A phenylalanine in a short helix near the C-terminus stands out on the target, the preprotein translocase subunit SecB from Coprobacillus cateniformis. The site around it includes an acidic strand, a proline-containing loop and a second helix. The binder is a 125-residue nanobody, numbered sequentially along its chain like the target. All structures here, and all verdicts on whether binding rises, falls or holds, come from computation rather than measurement.

Target sequence: MLEYTIQDHEVIRNQFEVNQNNEHVNENLELDISGEIAVPTYDNNSNDIQVNIILTLGNDETRFKFLIETVTIISLLNQVSDIEQNCSDIAIQKTIETSNQILKIYNFNDITIPLPETASEIFES

Starting binder: DVQLVESGGGSVQAGGSLRLSCAASGKTSGINIMGWFRQAPGKEREGVAAGARIGGSTYYADSVKGRFTVSLDNAENTVYLQMNSLKPEDTALYYCAATRYTISVRGTRENVAYWGQGTQVTVSS

This is the structural model for those sequences.
Amino acid sequence: MLEYTIQDHEVIRNQFEVNQNNEHVNENLELDISGEIAVPTYDNNSNDIQVNIILTLGNDETRFKFLIETVTIISLLNQVSDIEQNCSDIAIQKTIETSNQILKIYNFNDITIPLPETASEIFES
Amino acid sequence: DVQLVESGGGSVQAGGSLRLSCAASGKTSGINIMGWFRQAPGKEREGVAAGARIGGSTYYADSVKGRFTVSLDNAENTVYLQMNSLKPEDTALYYCAATRYTISVRGTRENVAYWGQGTQVTVSS
């Protein structure tokens, strides 16, 4: 079981644009999440893992267009396999939580970004 | 709006290897999970292997674990299936599938699935 702390979670880019022309708005908000992870090497003498996440929701044809970029710094307390997957999941969850707070600020209380499904949830027969 | 193009199928003797590819083109924004299903004559379609861009989760059917490896090239929107130690039981039509995340006006997750035409894999004794 992975043991960790989140040392820092910072929004480094936030772009929110409300679509003022709502007459023919596409009702489906496309969600895209991407990112990069930097795992420390033995020479760095550091257990901190940096994960950068970019999340986009919507586009010019929807109620709003939203982009957020976050940096999450994770300190591992034990060694586990699948460090990249586990740390990416942690950073994605934090970014979604932050994004849902921003949606509330813009008064889009009817929208909540769910966690992404896993490969097993889609492909397991 | 999204086209999936498979390649790499063919015939091989038992114990051999094949590598399948599937490239997504068109409106690829929001595609997260890509992978493979297969259908052998007289059987139901089954999930084989898949990977997620977000979080890096993978899925493998029990019958292929240790022999097949899925990988994604996010820059090329391409999923690969490395199939080693092939058995006659692996003979099937292999379909690429991909999902896109969308969120409805009420924040309900909707996973839109796309399918390739399939590529035949035949493993002889």
């Amino acid at each position: 079981m992975l043991e960790y702390t989140i040392q820092d979670h910072e929004v480094i880019r936030n772009q929110f644009e409300v679509n003022q022309n709502n007459e023919h708005v596409n009702e489906n908000l496309e969600l895209d999440i991407s990112g990069e992870i930097a795992v420390p090497t033995y020479d760095n003498n550091s257990n901190d893992i940096q994960v950068n996440i970019i999340l986009t929701l919507g586009n010019d044809e929807t109620r709003f267009k939203f982009l957020i970029e976050t940096v999450t710094i994770i300190s591992l307390l034990n060694q586990v396999s699948d460090i990249e997957q586990n740390c990416s999941d942690i950073a994605i969850q934090k970014t979604i939580e932050t994004s849902n707070q921003i949606l509330k600020i813009y008064n889009f209380n009817d929208i909540t970004i769910p966690l992404p499904e896993t490969a097993s949830e889609i492909f397991e027969s | 709006d999204v086209q999936l193009v498979e390649s790499g199928g063919g015939s091989v003797q038992a114990g051999g290897s094949l590598r399948l590819s599937c490239a997504a083109s068109g409106k690829t924004s929001g595609i997260n999970i890509m992978g493979w299903f297969r259908q052998a004559p007289g059987k139901e379609r089954e999930g084989v292997a898949a990977g997620a861009r977000i979080g890096g989760s993978t899925y493998y059917a029990d019958s292929v674990k240790g022999r097949f490896t899925v990988s994604l090239d996010n820059a090329e929107n391409t999923v690969y299936l490395q199939m080693n130690s092939l058995k006659p039981e692996d003979t099937a039509l292999y379909y690429c599938a991909a999902t896109r995340y969308t969120i409805s006006v009420r924040g309900t997750r909707e996973n839109v699935a796309y399918w390739g035409q399939g590529t035949q894999v035949t493993v002889s004794s």

In the starting model, binder I33, F37, A50, Y59 and A97 surround that phenylalanine, target F123, while CDR3 pairs with the backbone of target L29 and L31. Each round mutates the incumbent, the best design so far, and is compared with it.

## Round 1: CDR1 and CDR3

The mutations are G30I+G35E+Y101M+R109Q. Binder G30 hydrogen-bonds through its backbone to target D32, G35 grazes F123, Y101 lies against L31 and P116, and R109 forms a salt bridge with E117.

With these engineered in, the target is predicted to find the binder a far looser partner, and they are dropped. No reliable pose emerges, so the damage cannot be traced to any one mutation.

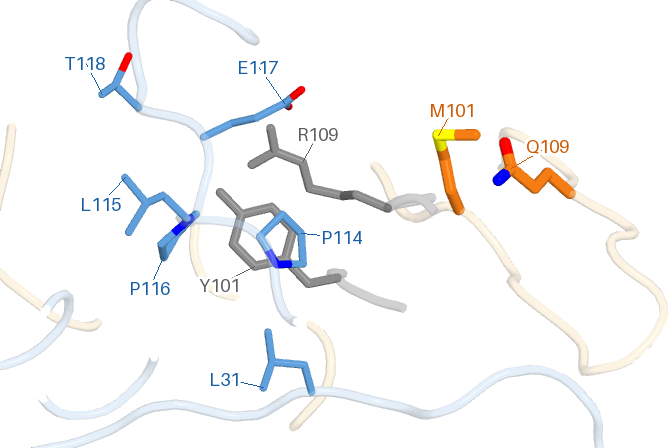
Y101M and R109Q laid onto the incumbent's pose near target L31, P116 and E117, with old side chains gray, new ones orange and target residues blue. Here and below, any dashes link polar atoms that lie close in one sampled model; only those that persist from model to model count as bonds in the text.

## Round 2: CDR2 and CDR3

Next comes I54L+S57H+A97G+R109I. Binder I54 touches target I33, I92 and P116, S57 hydrogen-bonds to the A119 backbone, A97 meets F123, and R109 pairs with E117.

With this set, the modelled association deteriorates sharply, and the starting design stays. The variant cannot be placed with confidence. Disturbing several contact patches at once may be too much, but their separate costs are unknown.

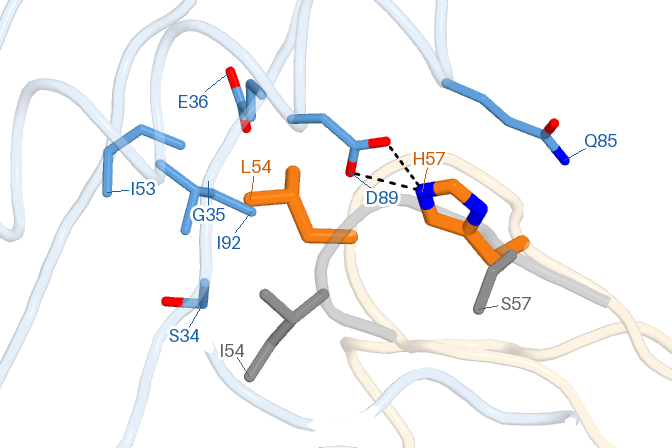
I54L and S57H with target S34, G35, E36, I53 and I92.

## Round 3: position 57

S57K acts alone, replacing a CDR2 serine that rests on target T118 and hydrogen-bonds to the A119 backbone.

As a result, predicted affinity is lost, and serine stays. There is no trustworthy pose to inspect. A small hydroxyl-bearing side chain may suit this close approach to the target backbone better than a long, charged one.

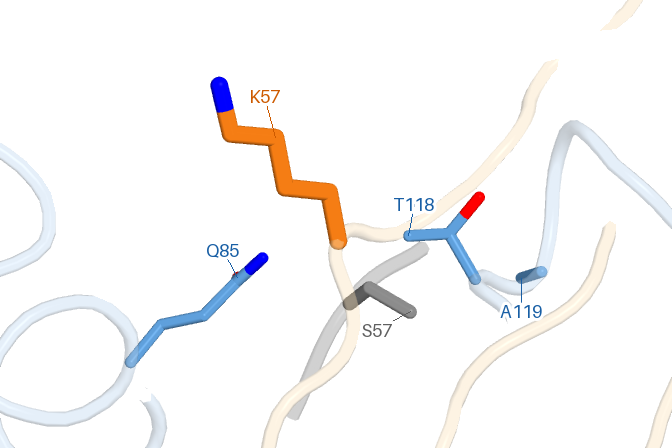
S57K with target Q85, T118 and A119.

## Round 4: positions 59 and 111

Y59K+N111H alters both sides of the target's C-terminal helix. In CDR2, Y59 covers target A119, S120, F123 and E124, and in CDR3, N111 hydrogen-bonds to E117.

Upon these mutations, the complex is expected to form less readily, and neither is kept. The pose is uncertain. Losing the tyrosine's broad surface is a plausible cause, though the histidine may contribute.

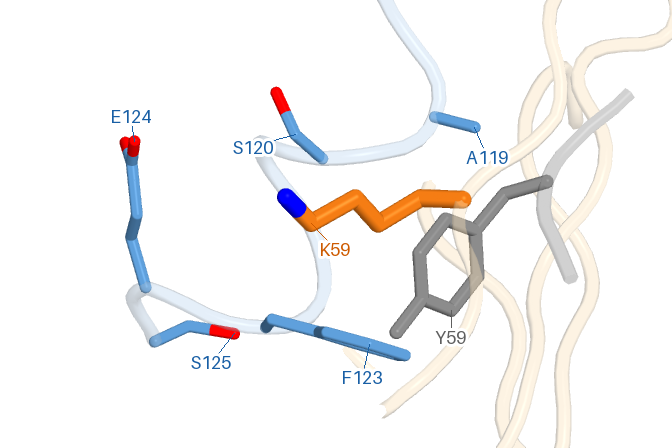
Y59K with target A119, S120, F123 and E124.

## Round 5: positions 54 and 107

In I54F+G107N, the CDR2 isoleucine starts against target I33, I92 and P116, while the CDR3 glycine only brushes the loop from D110 to P114.

Computed against the incumbent, the outcome is positive for binding, and both mutations carry forward. F54 spreads across target strand residues S34, G35, E36, V51 and I53 and helix residues S88 and I92. N107 finds no stable contact. The ring probably fills the space between strands and helix more fully, although it is not tested alone.

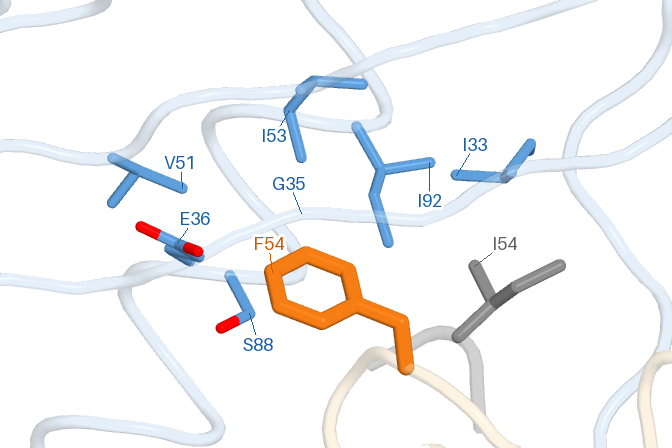
I54F with target G35, E36, V51, I53, S88 and I92.

## Round 6: position 32

N32Q lengthens a CDR1 side chain that scarcely reaches target P116.

With N32Q engineered in, the target is predicted to find the binder a tighter partner, making this the incumbent. Q32 hydrogen-bonds to target D32, so the extra methylene seems to bring the amide within reach of the strand. Elsewhere, binder N107 now touches target I111 and bonds to the T112 backbone.

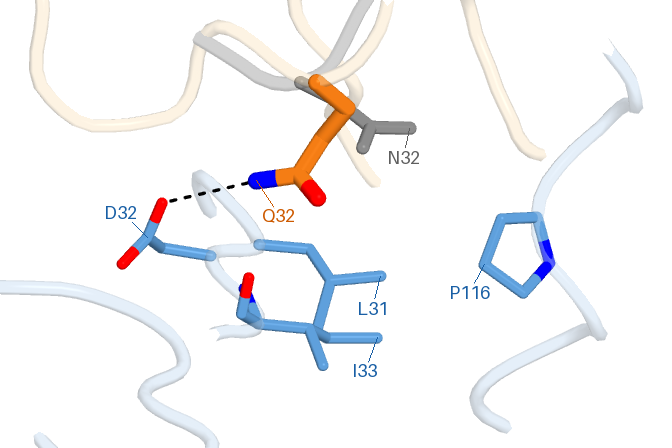
N32Q with target L31, D32, I33 and P116.

## Round 7: positions 99 and 109

T99V+R109L makes two CDR3 positions nonpolar. T99 rests on target I122, while R109 lies along P114, P116 and E117 and hydrogen-bonds to the L115 backbone.

With this pair, modelled association improves, and both are adopted. V99 stays on I122, and L109 keeps the proline contacts while giving up the hydrogen bond. Binder Q32 adds a bond to the backbone of target I33. Nonpolar side chains plausibly suit these greasy surfaces, but the credit cannot be divided. Arginine is evidently dispensable here, so its removal need not explain rounds 1 and 2.

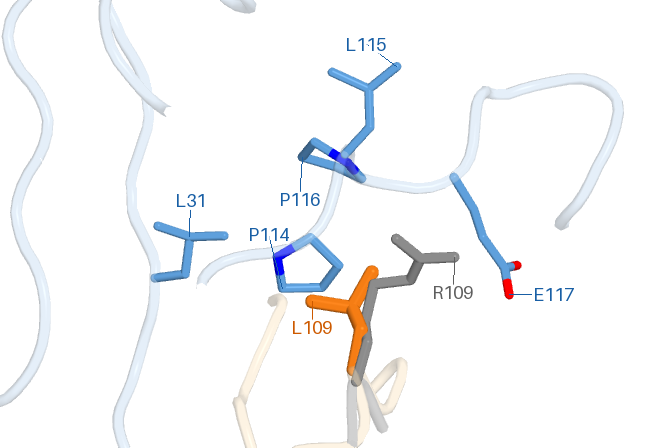
R109L with target P114, L115, P116 and E117.

## Round 8: position 59 alone

Y59K returns by itself, with the tyrosine still covering target A119, S120, F123 and E124.

As a result, much predicted affinity is lost, and tyrosine stays. K59 gains a salt bridge with E124 and still reaches F123, but binder I33, A50 and A97 all lose touch with that phenylalanine. The tyrosine ring appears to hold the pocket around F123 together, a role that an exposed charge pair does not replace.

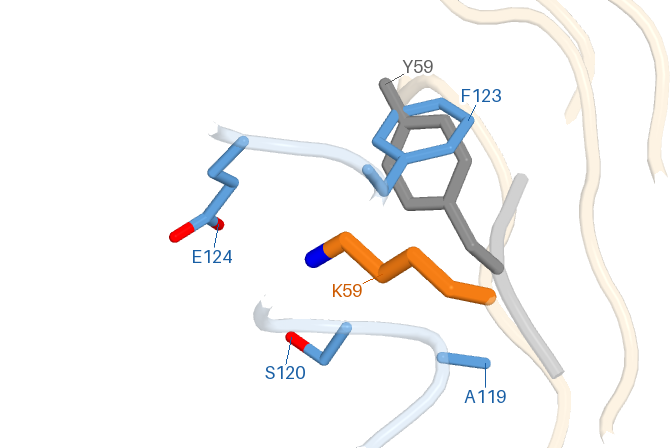
Y59K with target A119, S120, F123 and E124.

## Round 9: four polar positions

The set is Q32W+T58F+R100Y+N107M. Binder Q32 bonds to target D32 and I33, the T58 backbone bonds to S120, R100 forms a salt bridge with E30, and N107 bonds to the T112 backbone.

Upon these mutations, the complex is expected to form far less readily, and the set is discarded. No dependable pose results. Trading polar side chains for bulky, greasier ones probably suits the acidic strand poorly, though no single culprit is isolated.

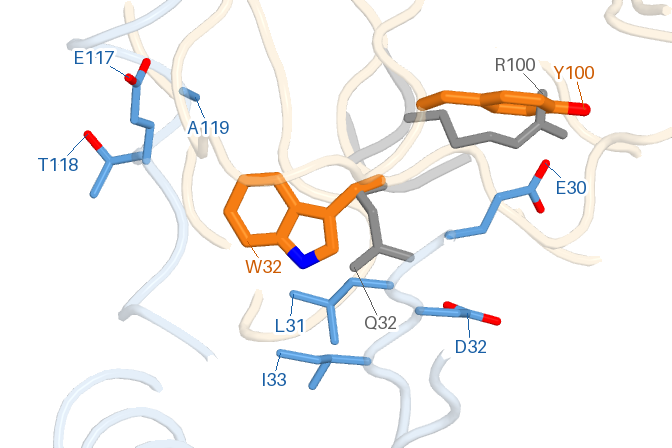
Q32W and R100Y laid onto the incumbent's pose near target E30, L31, D32 and I33.

## Round 10: positions 99 and 101

V99L+Y101I changes a valine on target I122 and a tyrosine that pairs backbones with L31, lies on L31 and P116, and hydrogen-bonds to the E117 backbone.

Computed against the incumbent, the outcome is strongly negative for binding, so neither is retained. I101 keeps only the backbone pairing. L99 reaches F123 as well as I122, while binder A97 loses F123. The missing tyrosine contacts are a likely cost, and crowding by the leucine may add to it.

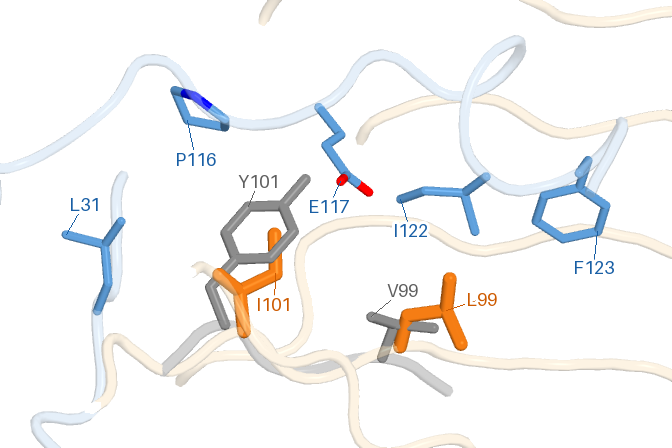
Y101I and V99L with target L31, P116, E117, I122 and F123.

## Round 11: positions 33 and 111

I33Y+N111W enlarges two residues. Binder I33 sits against target A119 and F123, and N111 bonds to E117 and touches I122.

With these engineered in, the target is predicted to find the binder a looser partner, and the incumbent stands. Y33 adds contacts with T118, I122 and the E117 backbone, while W111 keeps the asparagine's partners. However, binder Q32 loses its packing on target D32 and its bond to target I33, and A97 leaves F123. The added bulk may displace well-seated neighbours.

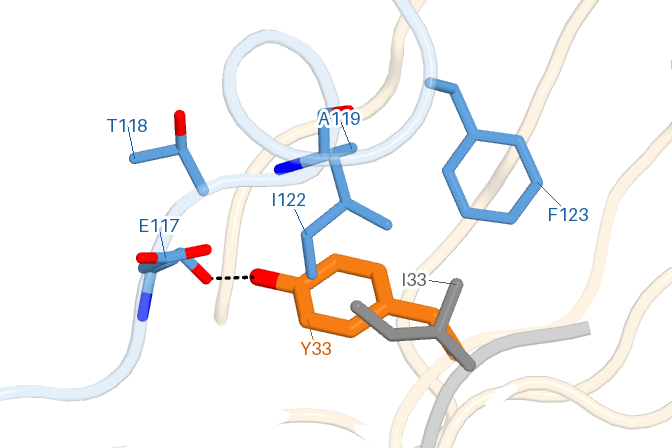
I33Y with target E117, T118, A119, I122 and F123.

## Round 12: CDR1 and CDR2

In I33F+M34F+G55Y+Y59L, binder I33 and Y59 both start on target A119 and F123. M34 skims F123, and G55 lightly touches Q85 and S88.

With this combination, modelled association deteriorates greatly, and it is set aside. The pose is unresolved. Removing Y59 is costly in round 8 and may be so again, while three new rings could overcrowd the interface.

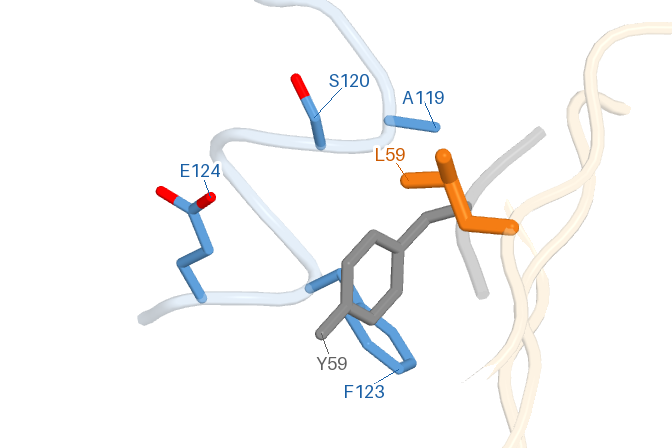
Y59L with target A119, S120, F123 and E124.

## Round 13: position 101 alone

Y101N replaces the CDR3 tyrosine that spans target L31 and P116 and bonds to the E117 backbone.

As a result, predicted affinity is lost, and Y101 remains. Like isoleucine in round 10, asparagine preserves only the backbone pairing with L31, and small gains elsewhere do not compensate. This suggests that the ring's reach from strand to loop matters in its own right.

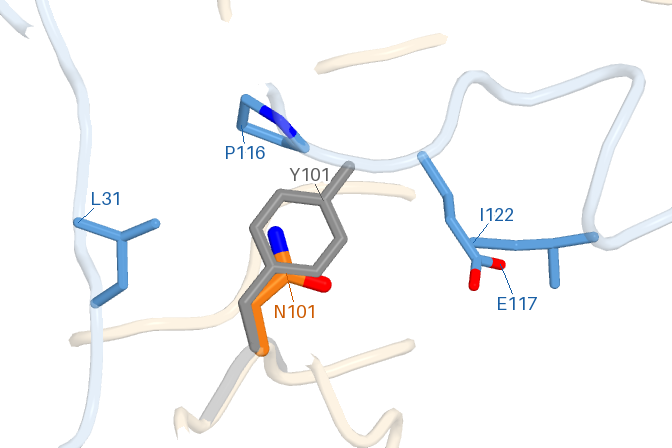
Y101N with target L31, P116, E117 and I122.

## Round 14: position 27

K27N changes a CDR1 lysine that forms a salt bridge with target E30 in the starting model but has no persistent contact in the incumbent.

Upon this mutation, the complex is expected to form about as readily, and the incumbent keeps its lysine. N27 makes no lasting contact either, which suggests that the position now lies outside the working interface.

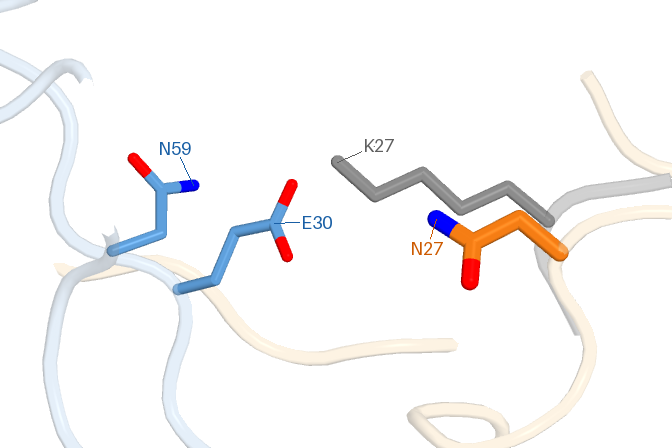
K27N with target E30 and N59.

## Round 15: along CDR3

The mutations are I103V+V105P+R106S+A113F. Binder I103 pairs backbones with target L29 and touches L57, I113 and P114, and V105 rests on E27. R106 and A113 have no regular partner.

Computed against the incumbent, the outcome is positive for binding, and all four are kept. V103 retains the pairing and packs against L31, L57 and P114. P105 stays on E27, and S106 remains free. F113 reaches target I122, while binder V99 now lies on F123 and N107 gains a bond to the D110 backbone. New aromatic packing and a loop stiffened by proline could both help, but neither is isolated.

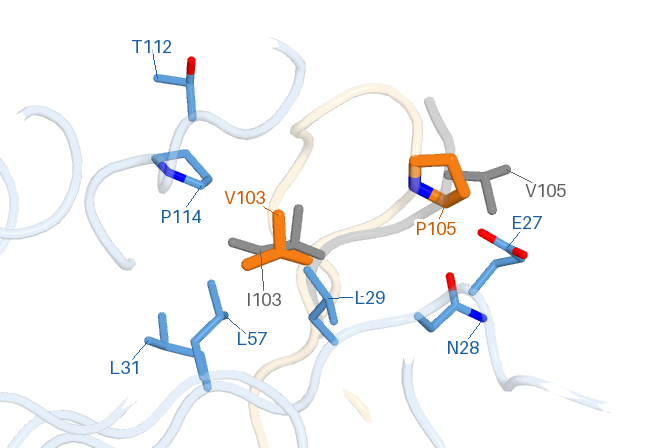
I103V and V105P with target E27, L29, L31, L57 and P114.

## Round 16: positions 54 and 111

F54S+N111Q replaces the ring lying on target S34, G35, E36, I53, S88 and I92, and lengthens the asparagine that meets E117 and I122.

With these engineered in, the target is predicted to find the binder a far looser partner, so both are rejected. Q111 keeps the same partners, but S54 touches only target I33 and I92. Binder S57 and T58 lose their bonds to A119 and S120. Loss of the ring is the likelier cause, consistent with round 5.

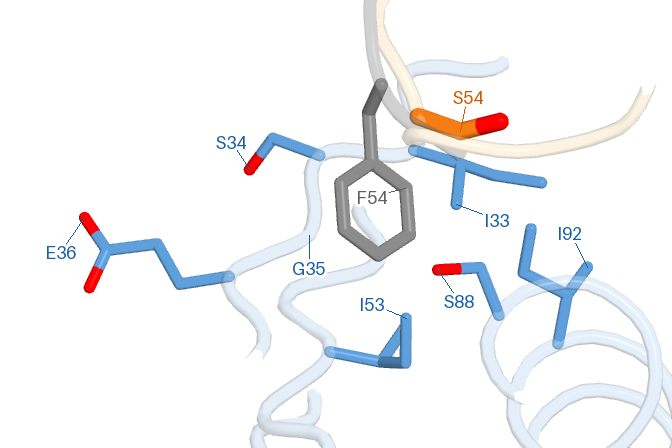
F54S with target S34, G35, E36, I53, S88 and I92.

## The resulting design

The best design comes from round 15 and carries N32Q+I54F+T99V+I103V+V105P+R106S+G107N+R109L+A113F. It is predicted to bind far better than the start, with a confidently modelled interface.

Final binder: DVQLVESGGGSVQAGGSLRLSCAASGKTSGIQIMGWFRQAPGKEREGVAAGARFGGSTYYADSVKGRFTVSLDNAENTVYLQMNSLKPEDTALYYCAAVRYTVSPSNTLENVFYWGQGTQVTVSS

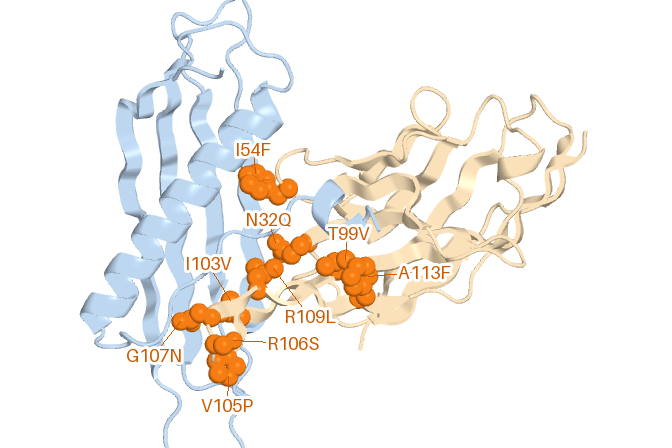
The final complex, with the target pale blue, the binder pale orange and side chains that differ from the start as orange spheres.

## What the target wants

The predictions favor a snug pocket for target F123, with tyrosine at binder position 59 and the compact I33, A50, A97 and V99 alongside F37. They also favor phenylalanine at 54, between the target's strands and helix, and tyrosine at 101, spanning target L31 and P116.

Along the acidic strand, the favored design uses glutamine at 32 for target D32, arginine at 100 for E30, and backbone pairing from 101 and 103. Small polar residues at 57 and 107 reach the target backbone. Nonpolar L109 covers the target's prolines and F113 covers I122, though both are supported only in combination.

The predictions argue against giving up the rings at 54, 59 or 101, even for a salt bridge, against lysine at 57, and against sets of bulky mutations around positions 32 and 33.